User: The target is a DUF3291 domain-containing protein from Bacillales, and the binder is a nanobody.

Target sequence: MFISVTRLHLSGKRKLPGFSLHTLRSTIQLKKAPGLKFSSFNKEGWTTFWTLTVWENKEMMRNYRNTGHHLEAMKASWKLADELEYIHWESGNIPIWDECKRKLHAEYGRG

Starting nanobody: QVQLVETGGGLVQPGGSLRLSCTASGFTESIPLLYWVRQAPGKGLEWLSEIGYKDDDKSYADSVKGRFTISRDNAKNTLYLQMNSLQPDDTAVYFCAKSGSRRHTSGASTDYWGQGTQVTVSS

Structure prediction before any mutation:
């Protein structure tokens, strides 16, 4: 399985309405995405958002990432967020949030 | 700060070719992923191609496979898109973009997009 973890930090609470709209549209797209095996969301305070998605393979994740509302969200992210971090790996198991956060922070030198 | 500038757009006849360039400036580390996206008039964004740091880490959308070739020159921090056999349906604004940095600088770890370059394919 292909694991994708994203951490986004909004530059301020005033960005929440725009972020929420993009998140809603991306979630609608996600529910229809071929190859999705699992998804989970995690919120830290008002401005930090984590996304875990698990895919049959990398190509199916790329097809979701690179189309429709999610691609539009990627283009908009620099206006909404001051941090956007992600990691990918392959695993036979669906990770728990502690593992996801530890791996991402280590990749960005915080671990 | 990373700044991405696209050049090489313009007007071309059907069947023609263009080479787009995208120069990244304002940062000091290697960029793990660079990619091209286009937006045709009145349409949504369409991802076209991406390239990792290594030459053999390339991917293409089915709509451009065989016609477009992505490449990069790491010494010049420049991304290229060679576009051959252009058709009117390829008319769009073409953006280059980069993935977020693996090294954190204060407030600068998001994906960056250029302002785009117009490509018009018209007889």
């Amino acid at each position: 399985m292909f694991i994708s973890v994203t951490r986004l930090h909004l530059s301020g609470k005033r960005k929440l309405p725009g972020f929420s709209l993009h998140t809603l549209r991306s979630t609608i797209q996600l529910k229809k995405a071929p190859g999705l095996k699992f998804s989970s969301f995690n919120k830290e305070g008002w401005t930090t958002f984590w996304t875990l998605t698990v895919w049959e393979n990398k190509e199916m994740m790329r097809n979701y990432r690179n189309t429709g509302h999610h691609l539009e969200a990627m283009k908009a992210s620099w206006k909404l967020a001051d941090e956007l971090e992600y990691i990918h790996w392959e695993s036979g198991n669906i990770p728990i949030w502690d593992e996801c956060k530890r791996k991402l922070h280590a990749e960005y030198g915080r671990g | 700060q990373v700044q991405l500038v696209e050049t090489g757009g313009g007007l071309v006849q059907p069947g023609g070719s263009l080479r787009l360039s995208c120069t990244a400036s304002g940062f000091t580390e290697s960029i793990p992923l660079l990619y091209w996206v286009r937006q045709a008039p009145g349409k949504g964004l369409e991802w076209l191609s991406e390239i990792g740091y290594k030459d053999d880490d390339k991917s293409y959308a089915d709509s451009v496979k065989g016609r477009f070739t992505i490449s990069r020159d790491n010494a010049k921090n420049t991304l290229y898109l060679q576009m051959n056999s252009l058709q009117p349906d390829d008319t769009a604004v073409y953006f280059c973009a980069k993935s977020g940095s693996r090294r954190h600088t204060s407030g600068a770890s998001t994906d960056y997009w250029g302002q785009g370059t117009q490509v018009t394919v018209s007889s």

Where do they meet?

Reply: The site spans a helical face, including target Arg62, Arg65, Leu71 and Met74, and a strand running from target Asp82 to Ile87. The nanobody's framework, CDR1 and CDR2 meet the helical face, while CDR3 lies against the strand and reaches target Glu107. All structures and outcomes here are computational predictions, not assay results. Numbering is sequential along each chain, not by an antibody scheme.

User: Would p.Thr110Phe in the nanobody disrupt binding?

Reply: Thr110 in CDR3 rests against target Ala81 through Leu84. Yes, predicted binding worsens. No reliable pose emerges, but a phenyl ring may be too bulky beside the strand.

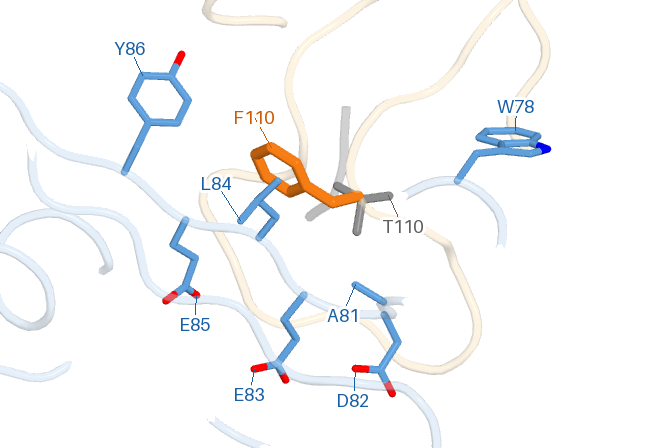
The p.Thr110Phe substitution is shown with the old side chain gray, the new one orange, and target residues including Ala81 through Leu84 blue. Only one of the repeated predictions is pictured each time, with dashes for its possible hydrogen bonds; the text goes by what most predictions agree on, which may be fewer bonds.

User: How would p.Glu50Pro, p.Ser101Val, p.Arg102Asn and p.Ser109Gln together change the interaction?

Reply: Glu50 in CDR2 forms salt bridges with target Arg62 and Arg65, as Arg102 in CDR3 does with target Glu107. Binder Ser101 grazes target Tyr108, and binder Ser109 the strand. The modelled interaction weakens, leaving the pose uncertain. Losing both charges is a plausible cause, though no substitution is isolated.

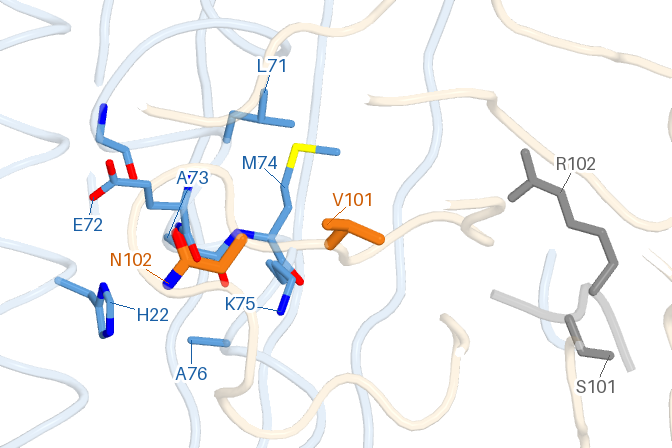
The variant with p.Arg102Asn and p.Ser101Val is laid onto the earlier pose, with target His22, His69 and Leu71 through Ala76.

User: Tell me plainly whether combining p.Glu29Leu, p.Ser99Leu, p.Ser109Ala and p.Thr110Phe helps or harms.

Reply: Glu29 in CDR1 has no stable contact. In CDR3, Ser99 brushes target Tyr86, while Ser109 and Thr110 lie along the strand. It harms predicted binding, with no dependable pose. Binder Phe110, already unfavorable alone, may contribute.

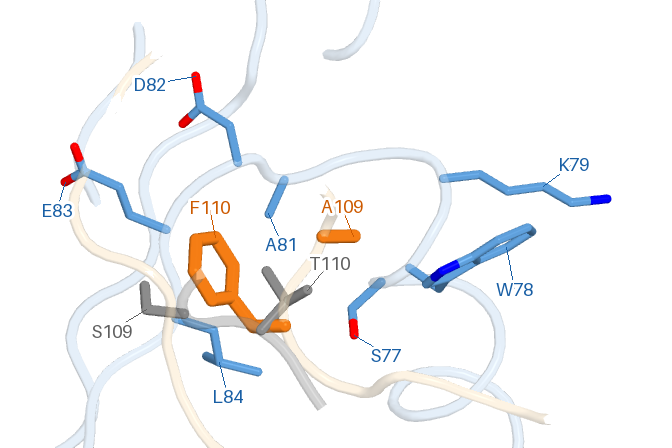
The substitutions p.Thr110Phe and p.Ser109Ala appear with target Ser77, Trp78 and Ala81 through Leu84.

User: Say we engineer in p.Ser109Leu alone. Gain, loss, or no real change?

Reply: Binder Ser109 only skims target Asp82 through Glu85. A predicted loss. The pose is unresolved, but a larger, greasy side chain probably suits this acidic stretch poorly.

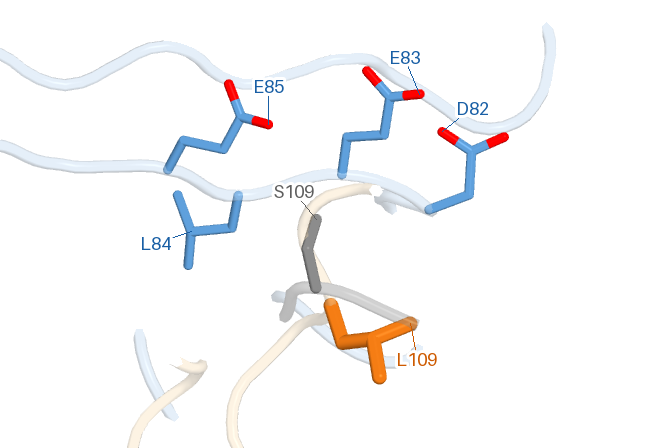
The p.Ser109Leu substitution appears with target Asp82 through Glu85.

User: Is the binder improved by p.Ser99His, p.Arg102Asn, p.Ser109Met and p.Asp111Ile?

Reply: Both serines touch the strand lightly, binder Arg102 pairs with target Glu107, and binder Asp111 hydrogen-bonds to target Tyr86. It appears not; computed binding worsens, and the start remains the incumbent. Without a trustworthy pose, losing those polar contacts is only a possible explanation.

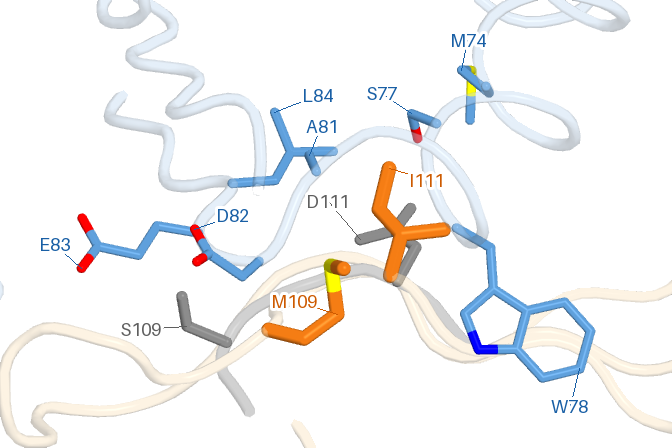
The substitutions p.Ser109Met and p.Asp111Ile appear with target Met74, Ser77, Trp78 and Leu84.

User: Describe the change in predicted affinity from p.Ser30Lys, p.Asp55Lys, p.Gly100Pro and p.Arg102Lys.

Reply: Ser30 in CDR1 and Asp55 in CDR2 make no lasting contact. The backbone of binder Gly100 hydrogen-bonds to target Tyr86, and binder Arg102 pairs with target Glu107. Predicted affinity rises sharply, and this variant becomes the incumbent.

Binder Pro100 nestles against target Leu84 and Tyr86. Binder Lys102 keeps the salt bridge, lies against target Tyr86 and Tyr108, and hydrogen-bonds to the former's backbone. Binder His104 gains contacts with target Glu83 and Glu85, while the other new lysines find no steady partner. Proline may stiffen CDR3 in a useful shape, but no substitution can take sole credit.

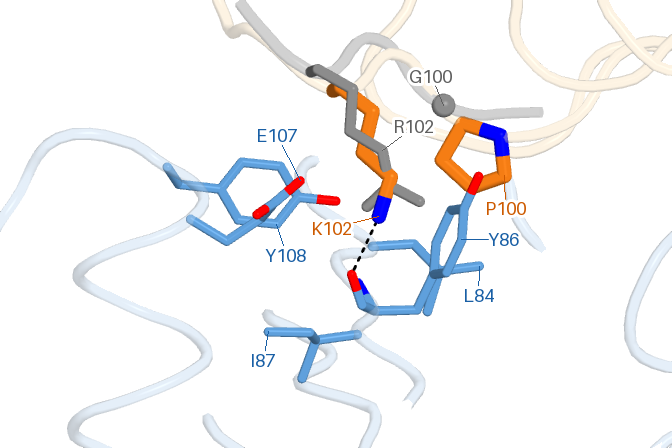
The substitutions p.Arg102Lys and p.Gly100Pro appear with target Leu84, Tyr86, Glu107 and Tyr108.

User: Would p.Pro100Ile disrupt binding?

Reply: Binder Pro100 sits on target Leu84 and Tyr86. Yes, predicted binding suffers badly, and no clear pose emerges. Isoleucine is also nonpolar, so proline's compact shape or backbone constraint probably matters.

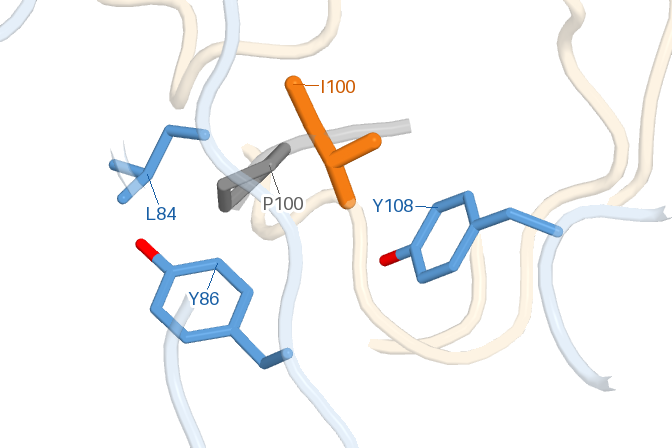
The p.Pro100Ile substitution appears with target Leu84, Tyr86 and Tyr108.

User: How would p.Tyr35Asp change the interaction?

Reply: Tyr35 in CDR1 leans on target Met74. The modelled interaction weakens greatly, with no reliable pose. Aspartate likely removes aromatic packing and puts a charge beside a nonpolar side chain.

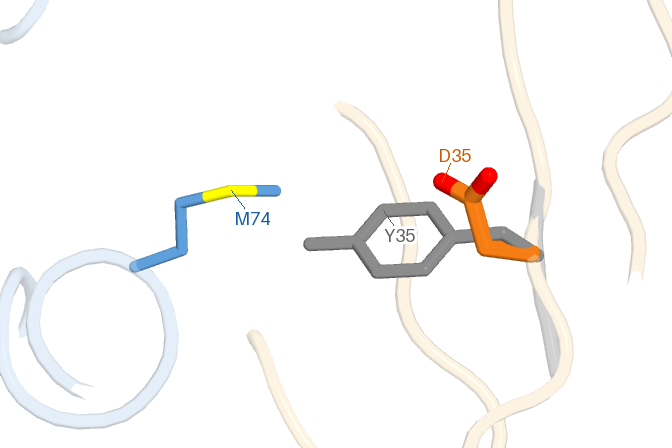
The p.Tyr35Asp variant is laid onto the earlier pose, with target Met74.

User: Plainly, does combining p.Ser59Asp, p.Lys102Met, p.Ser109Tyr and p.Asp111Asn help or harm?

Reply: In the incumbent, Ser59 of CDR2 touches target Arg62, Lys102 pairs with target Glu107, Ser109 bonds backbone to backbone with target Leu84, and Asp111 grazes target Met74, Ser77, Trp78 and Leu84. It harms predicted binding severely. The pose is uncertain; losing the lysine's charge may contribute, but the effects cannot be separated.

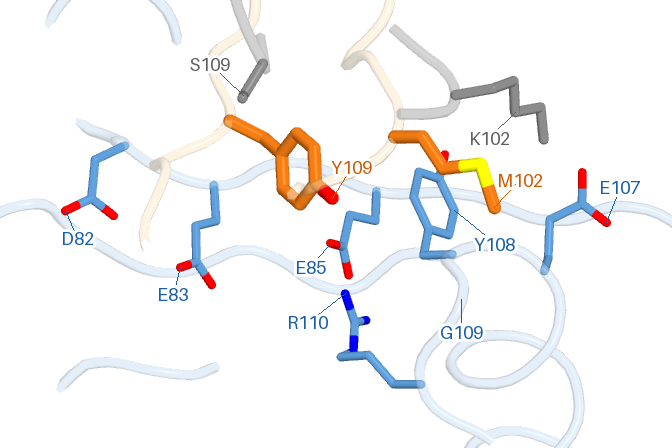
The substitutions p.Lys102Met and p.Ser109Tyr appear with target Asp82, Glu83, Glu85, Glu107 and Tyr108.

User: Say we introduce p.Lys102Tyr. Gain, loss, or no real change?

Reply: Binder Lys102 engages target Tyr86, Glu107 and Tyr108. A large predicted loss. The tyrosine merely brushes target Glu107 and Tyr108, and binder His104 loses its packing against target Glu83 and Glu85. New bonds elsewhere, to target Arg62 and Asp82, do not compensate. The position seems to need a flexible, positive side chain.

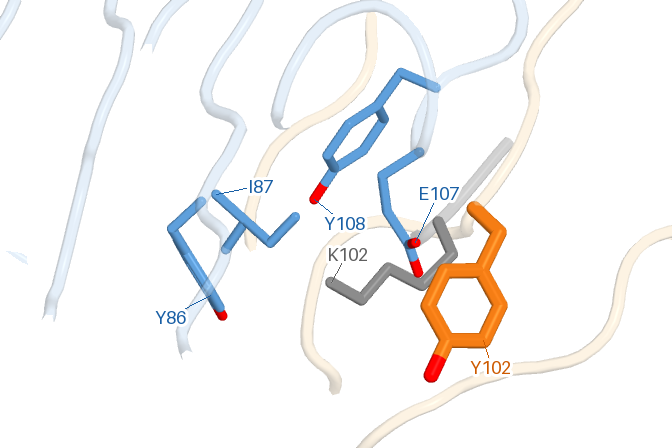
The p.Lys102Tyr substitution appears with target Tyr86, Ile87, Glu107 and Tyr108.

User: Is the binder improved by p.Glu50Gln?

Reply: Binder Glu50 now touches target Arg62, forms a salt bridge with target Arg65 and hydrogen-bonds to target Asn66. It appears not; computed binding is far worse, with no settled pose. Glutamine is similar in size but neutral, suggesting that charge is what counts beside these arginines.

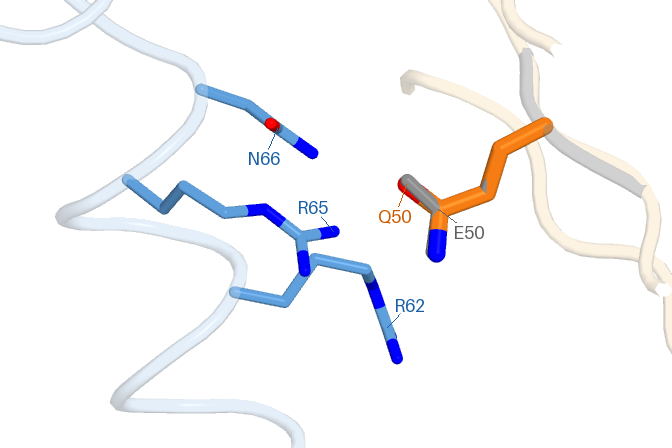
The p.Glu50Gln variant is laid onto the earlier pose, with target Arg62, Arg65 and Asn66.

User: Describe the change in predicted affinity from p.Asp111His.

Reply: Binder Asp111 has only glancing contact with target Met74, Ser77, Trp78 and Leu84. Predicted affinity rises, making this the incumbent. The histidine packs against target Met74, and its backbone hydrogen-bonds to target Ser77. Binder Glu50 and Ser59 gain bonds to target Arg62, although some packing against target Lys75 and Leu84 goes. A largely neutral ring probably suits the methionine better than a carboxylate does.

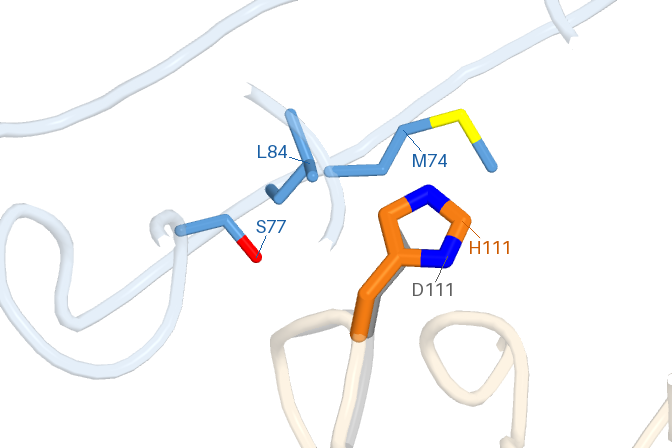
The p.Asp111His substitution appears with target Met74, Ser77 and Leu84.

User: Would p.His104Tyr disrupt binding?

Reply: His104 in CDR3 lies against target Glu83 and Glu85, hydrogen-bonding to the latter. No, it enhances predicted binding and is carried forward. Tyrosine keeps those contacts and also reaches target Tyr108, while binder Thr110 gains packing against target Asp82. The longer side chain likely adds surface while still donating a hydrogen bond.

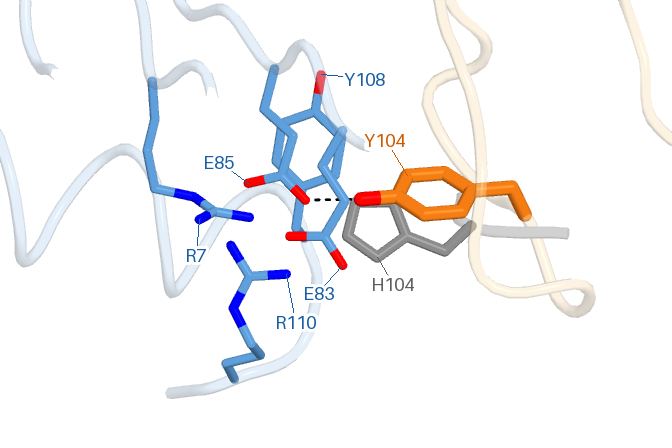
The p.His104Tyr substitution appears with target Glu83, Glu85 and Tyr108.

User: How would p.Pro100Tyr change the interaction?

Reply: Binder Pro100 still rests on target Leu84 and Tyr86. The predicted interaction weakens greatly, with no dependable pose. As with isoleucine, added bulk or a looser backbone may unsettle the loop.

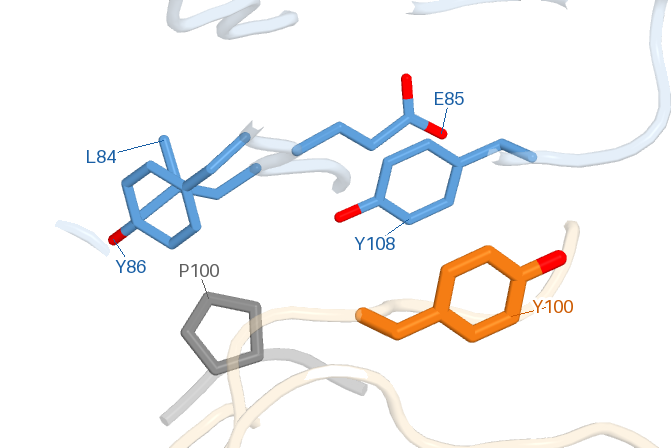
The p.Pro100Tyr substitution appears with target Leu84, Glu85, Tyr86 and Tyr108.

User: Tell me plainly whether p.His111Tyr helps or harms.

Reply: Binder His111 contacts target Met74 and Ser77. It harms predicted binding. Tyrosine packs against target Met74 and Leu84 but loses the hydrogen bond to target Ser77. Despite packing gains elsewhere, binder Thr110 and Tyr112 come away from target Ser77 and Trp78, respectively. The larger ring may displace this part of CDR3.

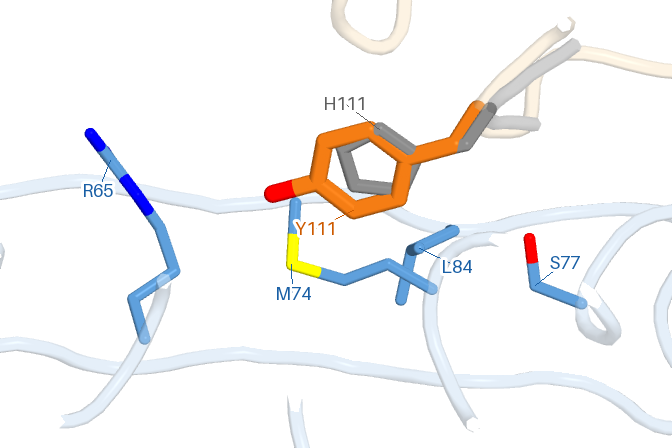
The p.His111Tyr substitution appears with target Arg65, Met74, Ser77 and Leu84.

User: Say we engineer in p.His111Phe. Gain, loss, or no real change?

Reply: The incumbent's His111 again starts against target Met74 and Ser77. A large predicted loss. Phenylalanine also meets target Met74 and Leu84 without that hydrogen bond. The framework gains contacts, but binder Lys102 leaves target Tyr108, and binder Tyr104 loses its packing against target Glu83 and its bond to target Glu85. A smaller, polar ring seems to seat the loop better.

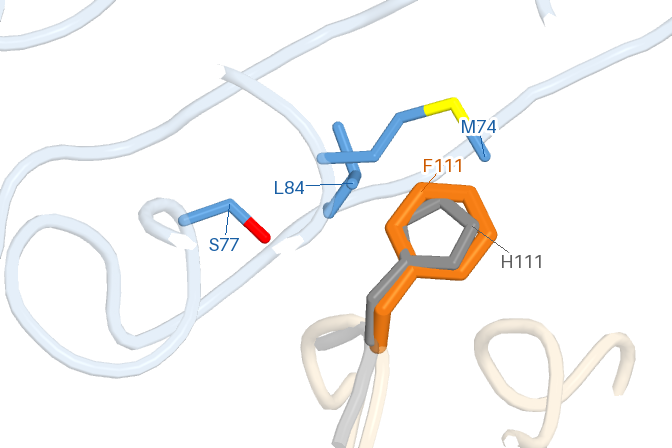
The p.His111Phe substitution appears with target Met74, Ser77 and Leu84.

User: Is the binder improved by p.Ser109Met?

Reply: Binder Ser109 now makes backbone-to-backbone hydrogen bonds with target Asp82 and Leu84. It appears not; modelled binding worsens. Methionine keeps only the latter bond, and binder Tyr104 loosens its hold on target Glu83 and Glu85. Even where the backbone does the bonding, a large side chain may disturb the pairing.

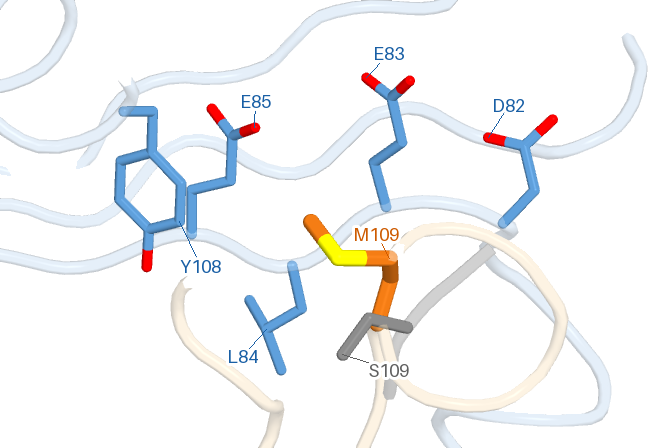
The p.Ser109Met substitution appears with target Asp82 through Glu85 and Tyr108.

User: Which design is best overall?

Reply: The incumbent carrying p.Ser30Lys, p.Asp55Lys, p.Gly100Pro, p.Arg102Lys, p.His104Tyr and p.Asp111His. It is predicted to bind far better than the start, with a confidently modelled interface.

Final sequence: QVQLVETGGGLVQPGGSLRLSCTASGFTEKIPLLYWVRQAPGKGLEWLSEIGYKKDDKSYADSVKGRFTISRDNAKNTLYLQMNSLQPDDTAVYFCAKSPSKRYTSGASTHYWGQGTQVTVSS

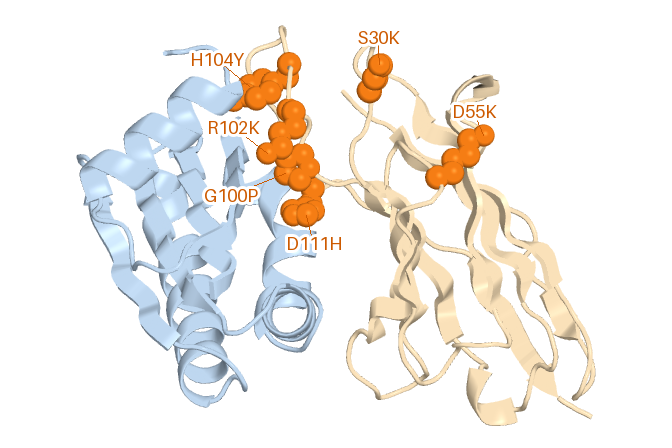
The whole complex shows the target pale blue, the binder pale orange, and side chains differing from the start as orange spheres.

User: What does this target want from a binder?

Reply: On the helical face, the predictions favor a negative charge at binder position 50, facing target Arg62 and Arg65, and tyrosine at binder position 35 against target Met74. Framework Val37, Leu45 and Trp113 cover target Leu71, though no variant tests them.

In CDR3, they favor proline at 100 against target Leu84 and Tyr86, lysine at 102 for target Glu107, and tyrosine at 104 across target Glu83, Glu85 and Tyr108. They also favor small, polar residues at 109 and 110 along the strand, and histidine at 111 beside target Met74.

In the binder, they argue against neutralizing 50 or 102, putting aspartate at 35, replacing the proline at 100, and adding bulk at 109 through 111.